Researcher: The target is the HepT-like domain-containing protein, and the binder is a 94-residue minibinder.
Target sequence: MARKERSVIELAATGTFLQNIYNGMENILKQVLRVKDIDVPKSDTWHKDLLNLSVSTGIISERLSDKLYEYLTFRHFFVHAYGFMLDEVQLEDLASSIPEVWSQFMEEIGKGF
Starting binder, the first template: SKKELKEEVIEKLKELKRAAENESGSELFELMLIAPNELGDLIDEFVDADDEDDGDDDDDDDEDPEEEIEILKLIADVIDFMITNFERWLFNDA
Every structure here, and every effect on binding, comes from computation and not from an experiment. The first candidate carries one edit, L72I, on the binder's helix 4. What does L72 touch, and what does the edit do?

Modeller: In the template, L72 lies against the target's I28, Q31, V32 and F113. With isoleucine there, the candidate is predicted to bind more tightly, so L72I is carried forward. I72 keeps all four contacts, while binder P65 now reaches V35 and binder F86 reaches A95. Since leucine and isoleucine are equally greasy and equal in size, the likely gain is a better fit of the branched shape.

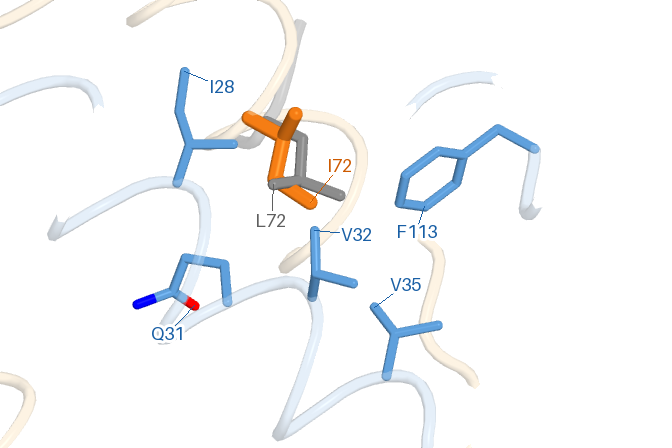
L72I beside target residues I28, Q31, V32, V35 and F113, with the old side chain in gray, the new one in orange and the target in blue. Throughout, dashed lines are the polar contacts of just the one model drawn; the description keeps to bonds found in a majority of the models.

Researcher: The next candidate combines N37H on helix 2 with I75T and I83Y on helix 4. What is at stake at these positions?

Modeller: N37 makes only marginal contact with the target's T16, Q19 and N20. I75 sits against G24, N27 and I28, and I83 against I98, P99 and W102. Computed binding goes down by a large margin, and the template stays as it was. H37 has no lasting contact, T75 keeps only I28, and Y83 adds F17 but loses W102. Contacts from M32, P65 and I72 fade too. A plausible contributor is the smaller, more polar T75 in a greasy spot, but the three edits can't be separated.

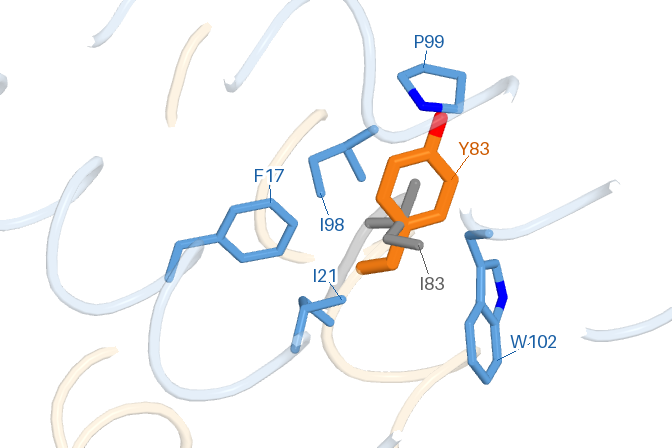
I83Y beside target residues F17, I21, I98, P99 and W102.

Researcher: Now D44N on helix 2 comes together with I72L, which restores the starting residue at 72. What does D44 do in the template?

Modeller: D44 forms a salt bridge with the target's K30, and I72 holds the I28, Q31, V32 and F113 patch. The modelled interaction gets weaker, so neither edit is kept. N44 finds no steady partner, as expected once the negative charge is gone. L72 touches the same four residues as before, and binder D80 gains a hydrogen bond to W102. Undoing the favorable L72I edit could account for the drop by itself, so the cost of D44N remains unknown.

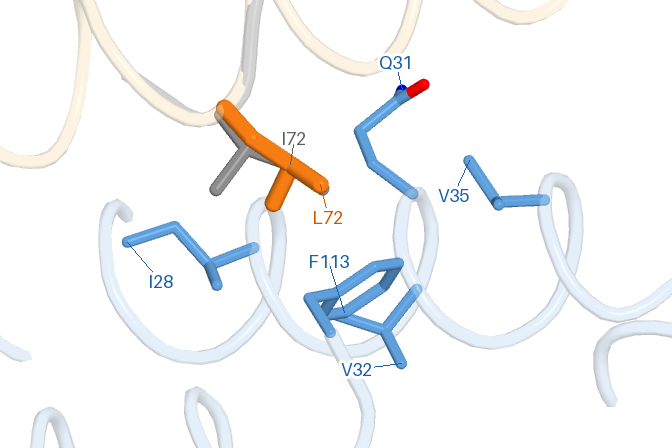
I72L beside target residues I28, Q31, V32, V35 and F113.

Researcher: I83V stands alone in the next candidate. What happens when that side chain is trimmed slightly?

Modeller: I83 rests on the target's I98, P99 and W102. Predicted binding is essentially unchanged, and the template keeps its isoleucine. V83 holds P99 and W102 and trades I98 for I21, while D80 hydrogen-bonds to W102. Valine is a little smaller but just as greasy, which probably explains why the site accepts it.

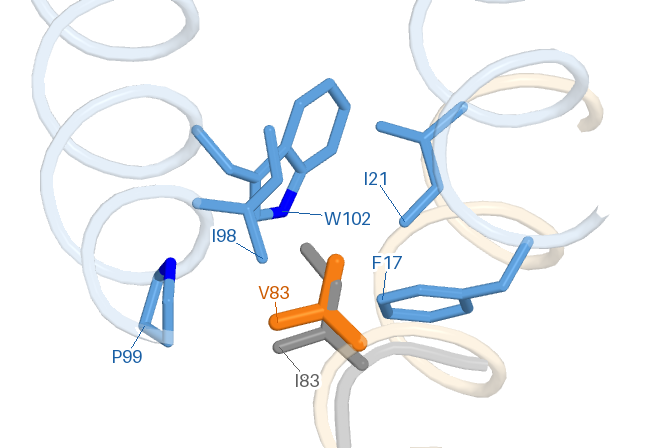
I83V beside target residues F17, I21, I98, P99 and W102.

Researcher: The following candidate has three edits: M32V and D44Y on helix 2, and I79Y on helix 4. What do the old residues contribute?

Modeller: M32 lies on the target's F17, and its backbone hydrogen-bonds to N20. D44 pairs with K30, and I79 packs against G24 and W102. This candidate is expected to reduce affinity, and the template is retained. V32 still meets F17 and Y79 adds I21, but Y44 has no steady contact. The binder also shifts in its modelled position, and I43, P65 and I71 lose their contacts with N27, V35 and Q31. The bulk of Y79 may force that shift, though the other two edits could share the blame.

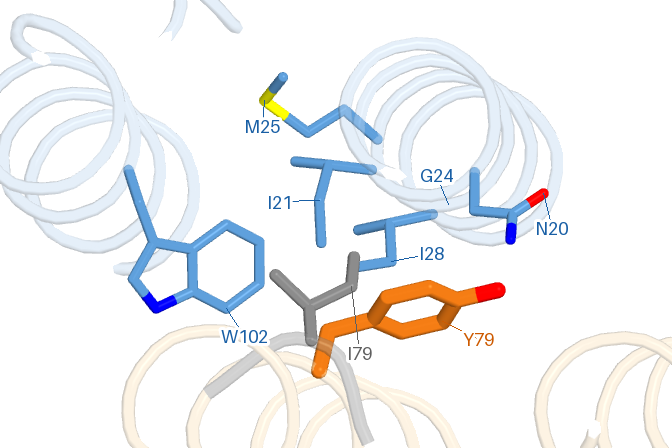
I79Y beside target residues N20, I21, G24, M25, I28 and W102.

Researcher: I79Y appears again, this time with L33N and D44S, both on helix 2. Does the new company matter?

Modeller: L33 packs against the target's A13 and T16, D44 holds K30, and I79 sits on G24 and W102. Predicted binding is weaker here too, and the template does not change. N33 is left with a faint touch on A13, S44 hydrogen-bonds to N27, and Y79 again picks up I21. The binder shifts once more, with contacts from P65, I71 and I72 lost. A polar asparagine in place of a greasy leucine is one likely cost. Y79 is common to both weaker candidates, which makes it suspect but doesn't isolate it.

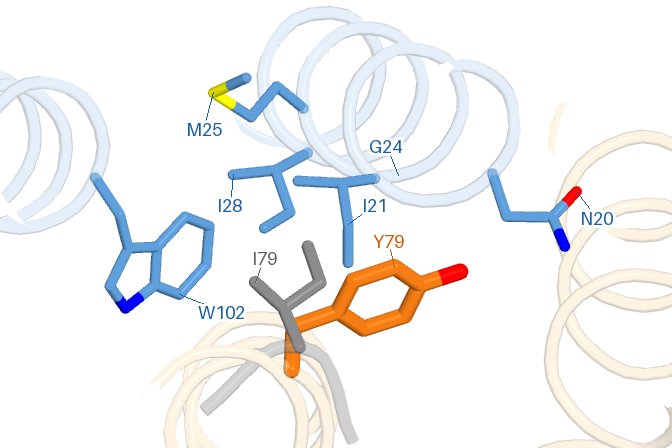
I79Y, here alongside L33N and D44S, beside target residues N20, I21, G24, M25, I28 and W102.

Researcher: Next come D57E on helix 3 and F91Y near the end of helix 4. Do these positions meet the target at all?

Modeller: Neither D57 nor F91 has a steady target contact in the template. The computed effect is close to nil, and both edits are left out. E57 and Y91 make no steady contact either, and the only listed loss is F86 leaving A95. The changes are mild and lie away from the interface, so a flat result is unsurprising.

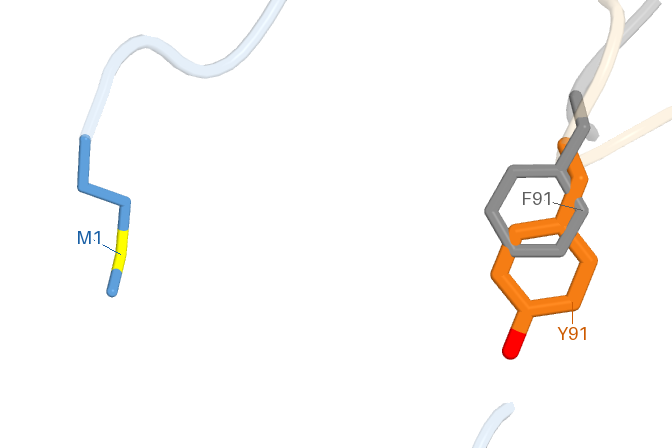
F91Y, with target residue M1 drawn nearby.

Researcher: D54E is a single edit in the acidic loop after helix 2. Does a longer acid find anything to hold?

Modeller: D54 has no steady contact to begin with. Predicted affinity holds level, and the template stands. E54 also stays free of the target. Elsewhere, M82 reaches N20, and the salt bridge between binder D44 and target K30 disappears. The edit keeps the negative charge, which fits the small effect. That salt bridge can evidently vanish from the model without a predicted penalty.

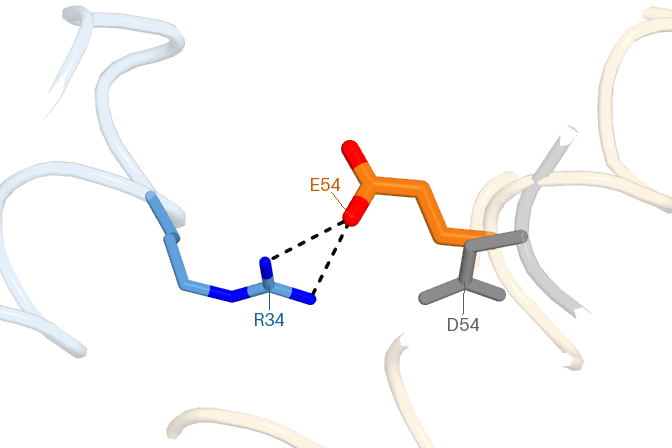
D54E, with the old binder laid onto the new pose and target residue R34 drawn.

Researcher: The next candidate pairs N37I on helix 2 with L90I near the end of helix 4. What do they start from?

Modeller: N37 only grazes the target's T16, Q19 and N20, and L90 has no steady contact. The modelled interaction is about as strong as before, so the template carries on. I37 makes no steady contact, while I90 now packs against E10, A13, T14 and F17. At the same time, F86 loses T14. One likely reading is that the new greasy contacts are offset by losses such as that one.

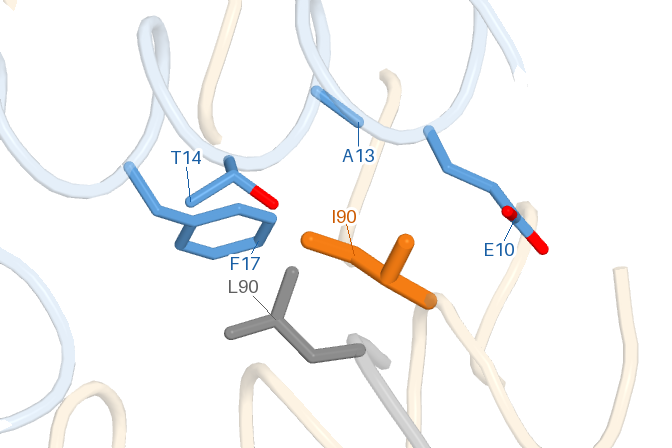
L90I, with the old binder laid onto the new pose, beside target residues E10, A13, T14 and F17.

Researcher: Here L33F on helix 2 joins I79K on helix 4. How does a charged side chain fare at 79?

Modeller: L33 starts on the target's A13 and T16, and I79 on G24 and W102. Computed binding barely moves, and neither edit is adopted. F33 keeps A13 only. K79 packs on I21 and W102 and hydrogen-bonds to N20, both to its side chain and to its backbone. Meanwhile, M32 leaves F17, and D44 swaps its K30 salt bridge for a hydrogen bond to N27. Lysine's long chain can lie on greasy residues while its charged end finds polar partners, which may be how it is tolerated.

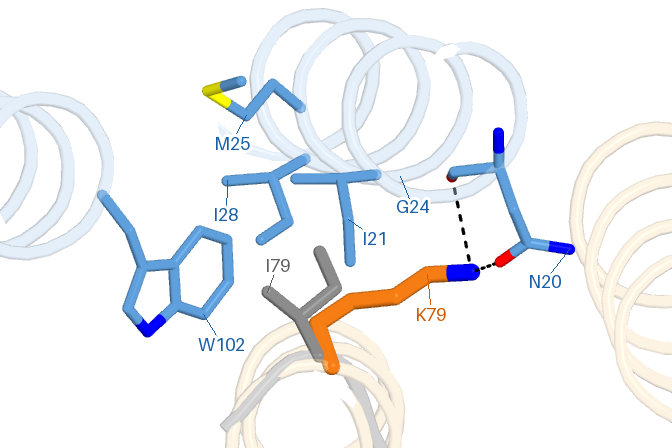
I79K beside target residues N20, I21, G24, M25, I28 and W102.

Researcher: F29L, early in helix 2, is combined with L90E. What is lost if the aromatic ring goes?

Modeller: F29 packs on the target's A13, while L90 has no steady contact. There is no real change in predicted binding, and the template remains. L29 is reduced to a light touch on A13, E90 stays without a steady partner, and M82 reaches N20. F29 had just one contact to lose, so the small effect is reasonable.

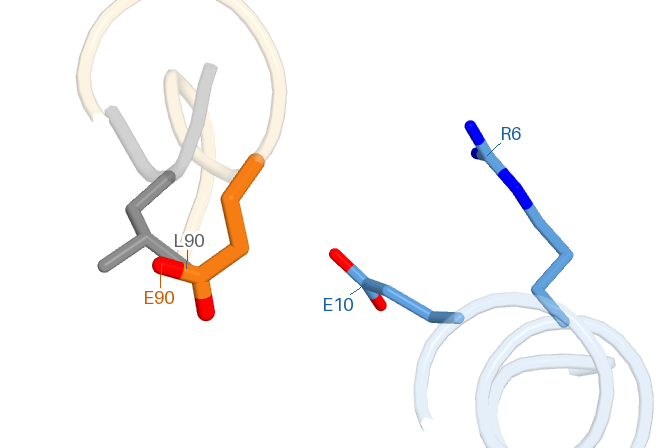
L90E beside target residues R6 and E10.

Researcher: F91V returns to position 91, now as a lone edit. Does shrinking this side chain matter?

Modeller: F91 has no steady target contact in the template. The candidate is predicted to bind about equally well, and F91 stays. V91 makes no contact either, but the binder shifts: F29 gains E10 and V47 gains N27, while D44 loses K30 and D50 loses R34. These gains and losses seem to balance, although the contacts don't show why an edit here moves the binder.

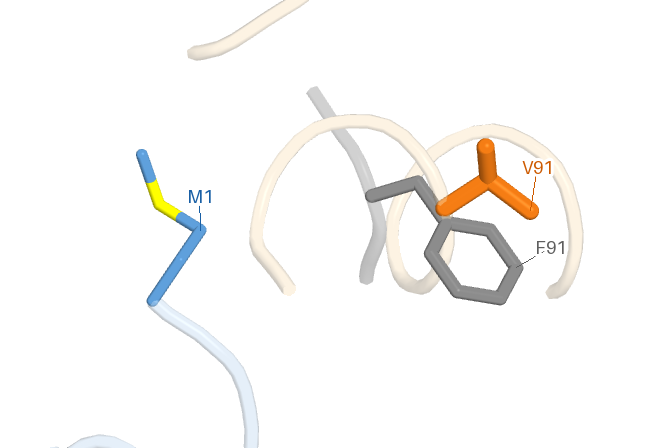
F91V, with target residue M1 drawn nearby.

Researcher: The next candidate has I43E and D44E on helix 2, plus I83T on helix 4. What does each replace?

Modeller: I43 packs on the target's N27, D44 pairs with K30, and I83 covers I98, P99 and W102. Predicted binding comes out level, and the template is unchanged. E43 forms a salt bridge with R34. E44 packs on target W46 but sits close to E26, another negative charge. T83 keeps I98 and W102, and the binder shifts. The new E43 salt bridge may make up for lost greasy contact, though three edits at once leave that open.

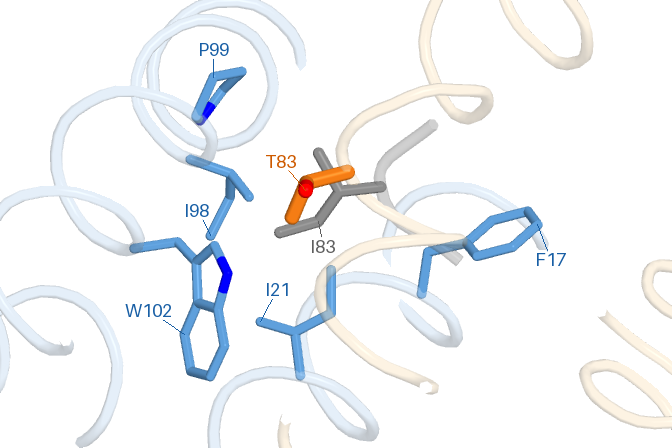
I83T beside target residues F17, I21, I98, P99 and W102.

Researcher: Three helix 2 edits come next: S26E, P36S and G40S. What are the old residues doing?

Modeller: S26 has no steady contact, P36 packs on the target's N20, and G40 hardly meets N27. The candidate is expected to enhance affinity, and all three edits enter the template. S36 packs on F17 and N20 and hydrogen-bonds to N20 through both side chain and backbone. S40 packs on N20 and hydrogen-bonds to N23. E26 touches nothing steadily. Small hydroxyl side chains suit this asparagine-rich stretch, a likely source of the gain, but no single edit can be credited. D44 now hydrogen-bonds to N23 and N27 instead of pairing with K30.

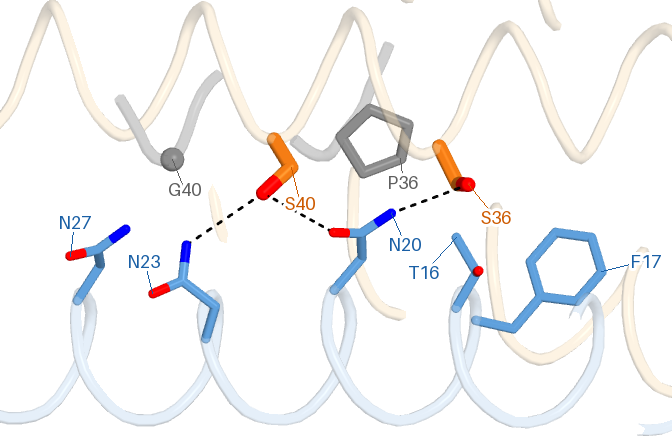
P36S and G40S beside target residues T16, F17, N20, N23 and N27.

Researcher: On that updated template, L33I is tried alone. Does the branched shape help at 33?

Modeller: L33 packs on the target's A13 and T16. Predicted binding stays put, and so does L33. I33 keeps A13 but gives up T16. The two side chains are so alike in size and greasiness that a near-tie is plausible.

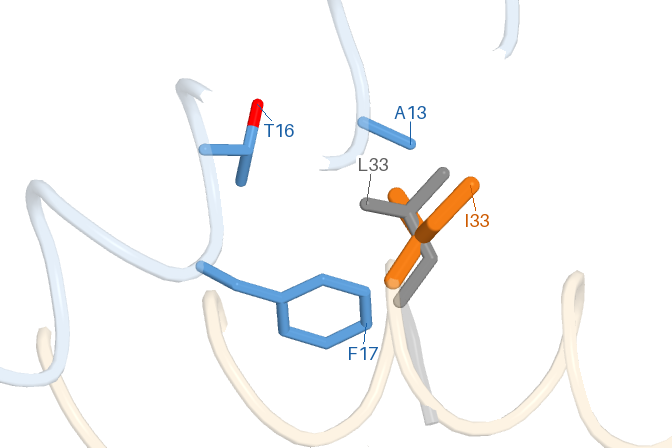
L33I beside target residues A13, T16 and F17.

Researcher: L33I comes back with K14A on helix 1 and T84E on helix 4. Do the extra edits reach the target?

Modeller: K14 and T84 have no steady contacts, and L33 again starts on A13 and T16. The modelled interaction is neither clearly stronger nor weaker, so none of the edits is kept. I33 packs on A13 and F17, while A14 and E84 stay clear of the target. Binder D48 gains a salt bridge with K30, and I79 loses I28. Two of the three edits lie off the interface, which probably limits their effect.

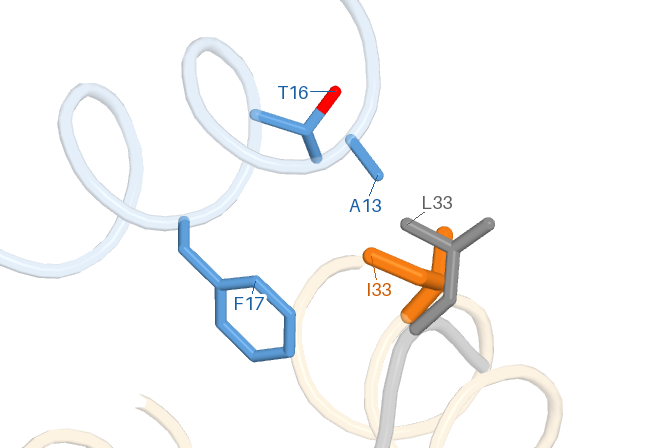
L33I, here alongside K14A and T84E, beside target residues A13, T16 and F17.

Researcher: Now two helix 4 edits, E68R and F86M. The first reverses a charge. What surrounds these residues?

Modeller: E68 hydrogen-bonds to the target's Q31 and packs on V35, and F86 packs on T14, F17 and A95. Computed binding goes up, and both edits join the template. R68 keeps Q31 and V35 and also lies along R34, despite the two like charges. M86 covers F17, L18 and I21. L33 loses A13 and T16, yet I43 gains N23. Methionine's flexible, greasy chain may suit its new neighbors, but the edits arrive together, so their shares are unknown.

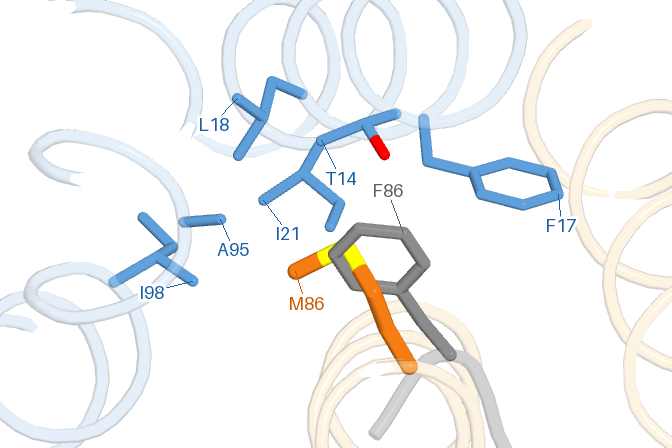
F86M beside target residues T14, F17, L18, I21, A95 and I98.

Researcher: L90R is a single edit near the end of helix 4. Is there a partner for the positive charge?

Modeller: L90 only skims the target's R6, T14 and A95. Predicted affinity is about the same, and L90 is retained. R90 does form a salt bridge with E92 and packs on A95, but I43 loses N27 and M86 loses I21. Those losses may cancel the benefit of the opposite charges meeting.

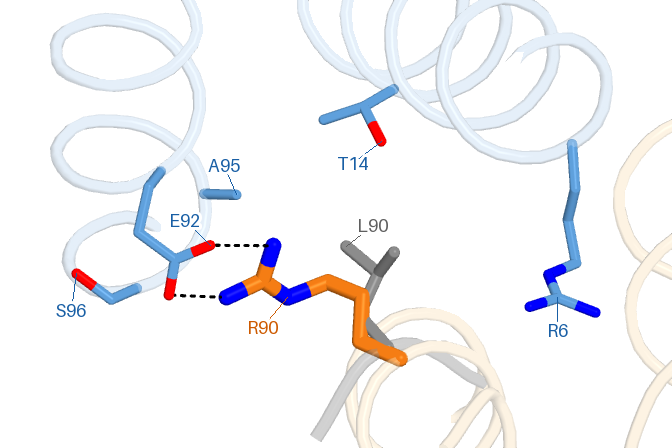
L90R beside target residues R6, T14, E92, A95 and S96.

Researcher: M32L is another single edit, on helix 2. What does M32 contribute now?

Modeller: M32 packs on the target's F17. Predicted binding is stronger with leucine, and M32L goes into the template. L32 keeps the F17 contact, I43 gains G24 and L90 gains R6, while M86 loses I21. Leucine is greasy like methionine but less flexible, so it may hold its place against the ring at a lower cost.

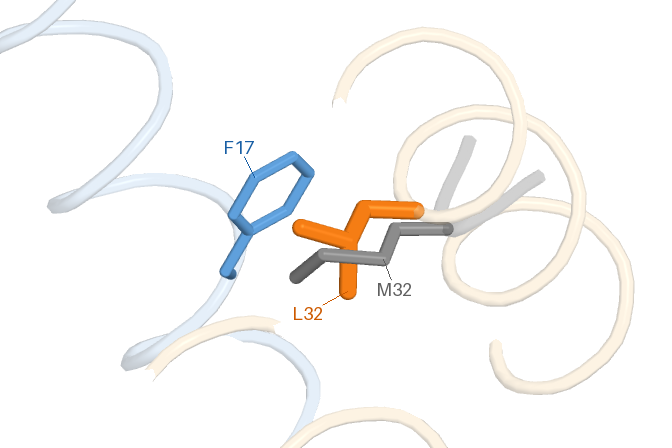
M32L beside target residue F17.

Researcher: Which design is the overall best, and how does it compare with the start?

Modeller: It is this last template, carrying S26E, M32L, P36S, G40S, E68R, L72I and F86M. Its predicted binding is far stronger than the starting design's, and its modelled interface is a confident one, though whether it binds in reality is unknown.
Final binder: SKKELKEEVIEKLKELKRAAENESGEELFELLLIASNELSDLIDEFVDADDEDDGDDDDDDDEDPEERIEIIKLIADVIDFMITNMERWLFNDA

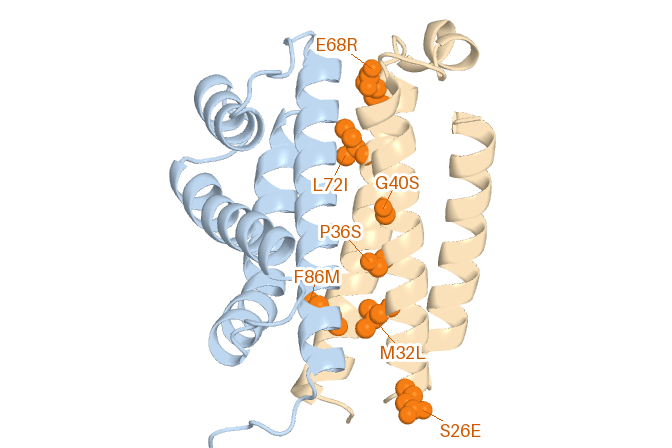
The whole final complex, with the target in pale blue, the binder in pale orange and the side chains that differ from the start shown as orange spheres.

Researcher: What does this target want from a binder?

Modeller: The predictions favor two binder helices, 2 and 4, with a greasy face along helix 4. Position 72 is the clearest case: isoleucine beats leucine against I28, Q31, V32 and F113. I75 covers G24, N27 and I28, and the one candidate with threonine there is much weaker, though it carries two other edits. Position 83, facing I98, P99 and W102, accepts valine; threonine passes within a level bundle, while tyrosine appears only in that much weaker candidate.

At 79, keep isoleucine and be wary of tyrosine, which features in two weaker bundles. Lysine is tolerated in one bundle, so the site isn't strictly greasy. Around the target's F17, leucine at 32 is favored, and methionine at 86 comes with a gain shared with E68R. Position 33 accepts isoleucine, while asparagine appears only in a weaker bundle.

Near N20 and N23, small hydroxyl side chains at 36 and 40 look promising, again as part of a group. At 68, arginine can work beside Q31 and V35 even with R34 close by. The salt bridge from D44 to K30 looks dispensable, since it is absent from several level or stronger candidates. Edits at 54, 57 and 91 change little, and so do those at 90, even when they add contacts. A new contact is therefore worth pursuing only if it doesn't cost others elsewhere.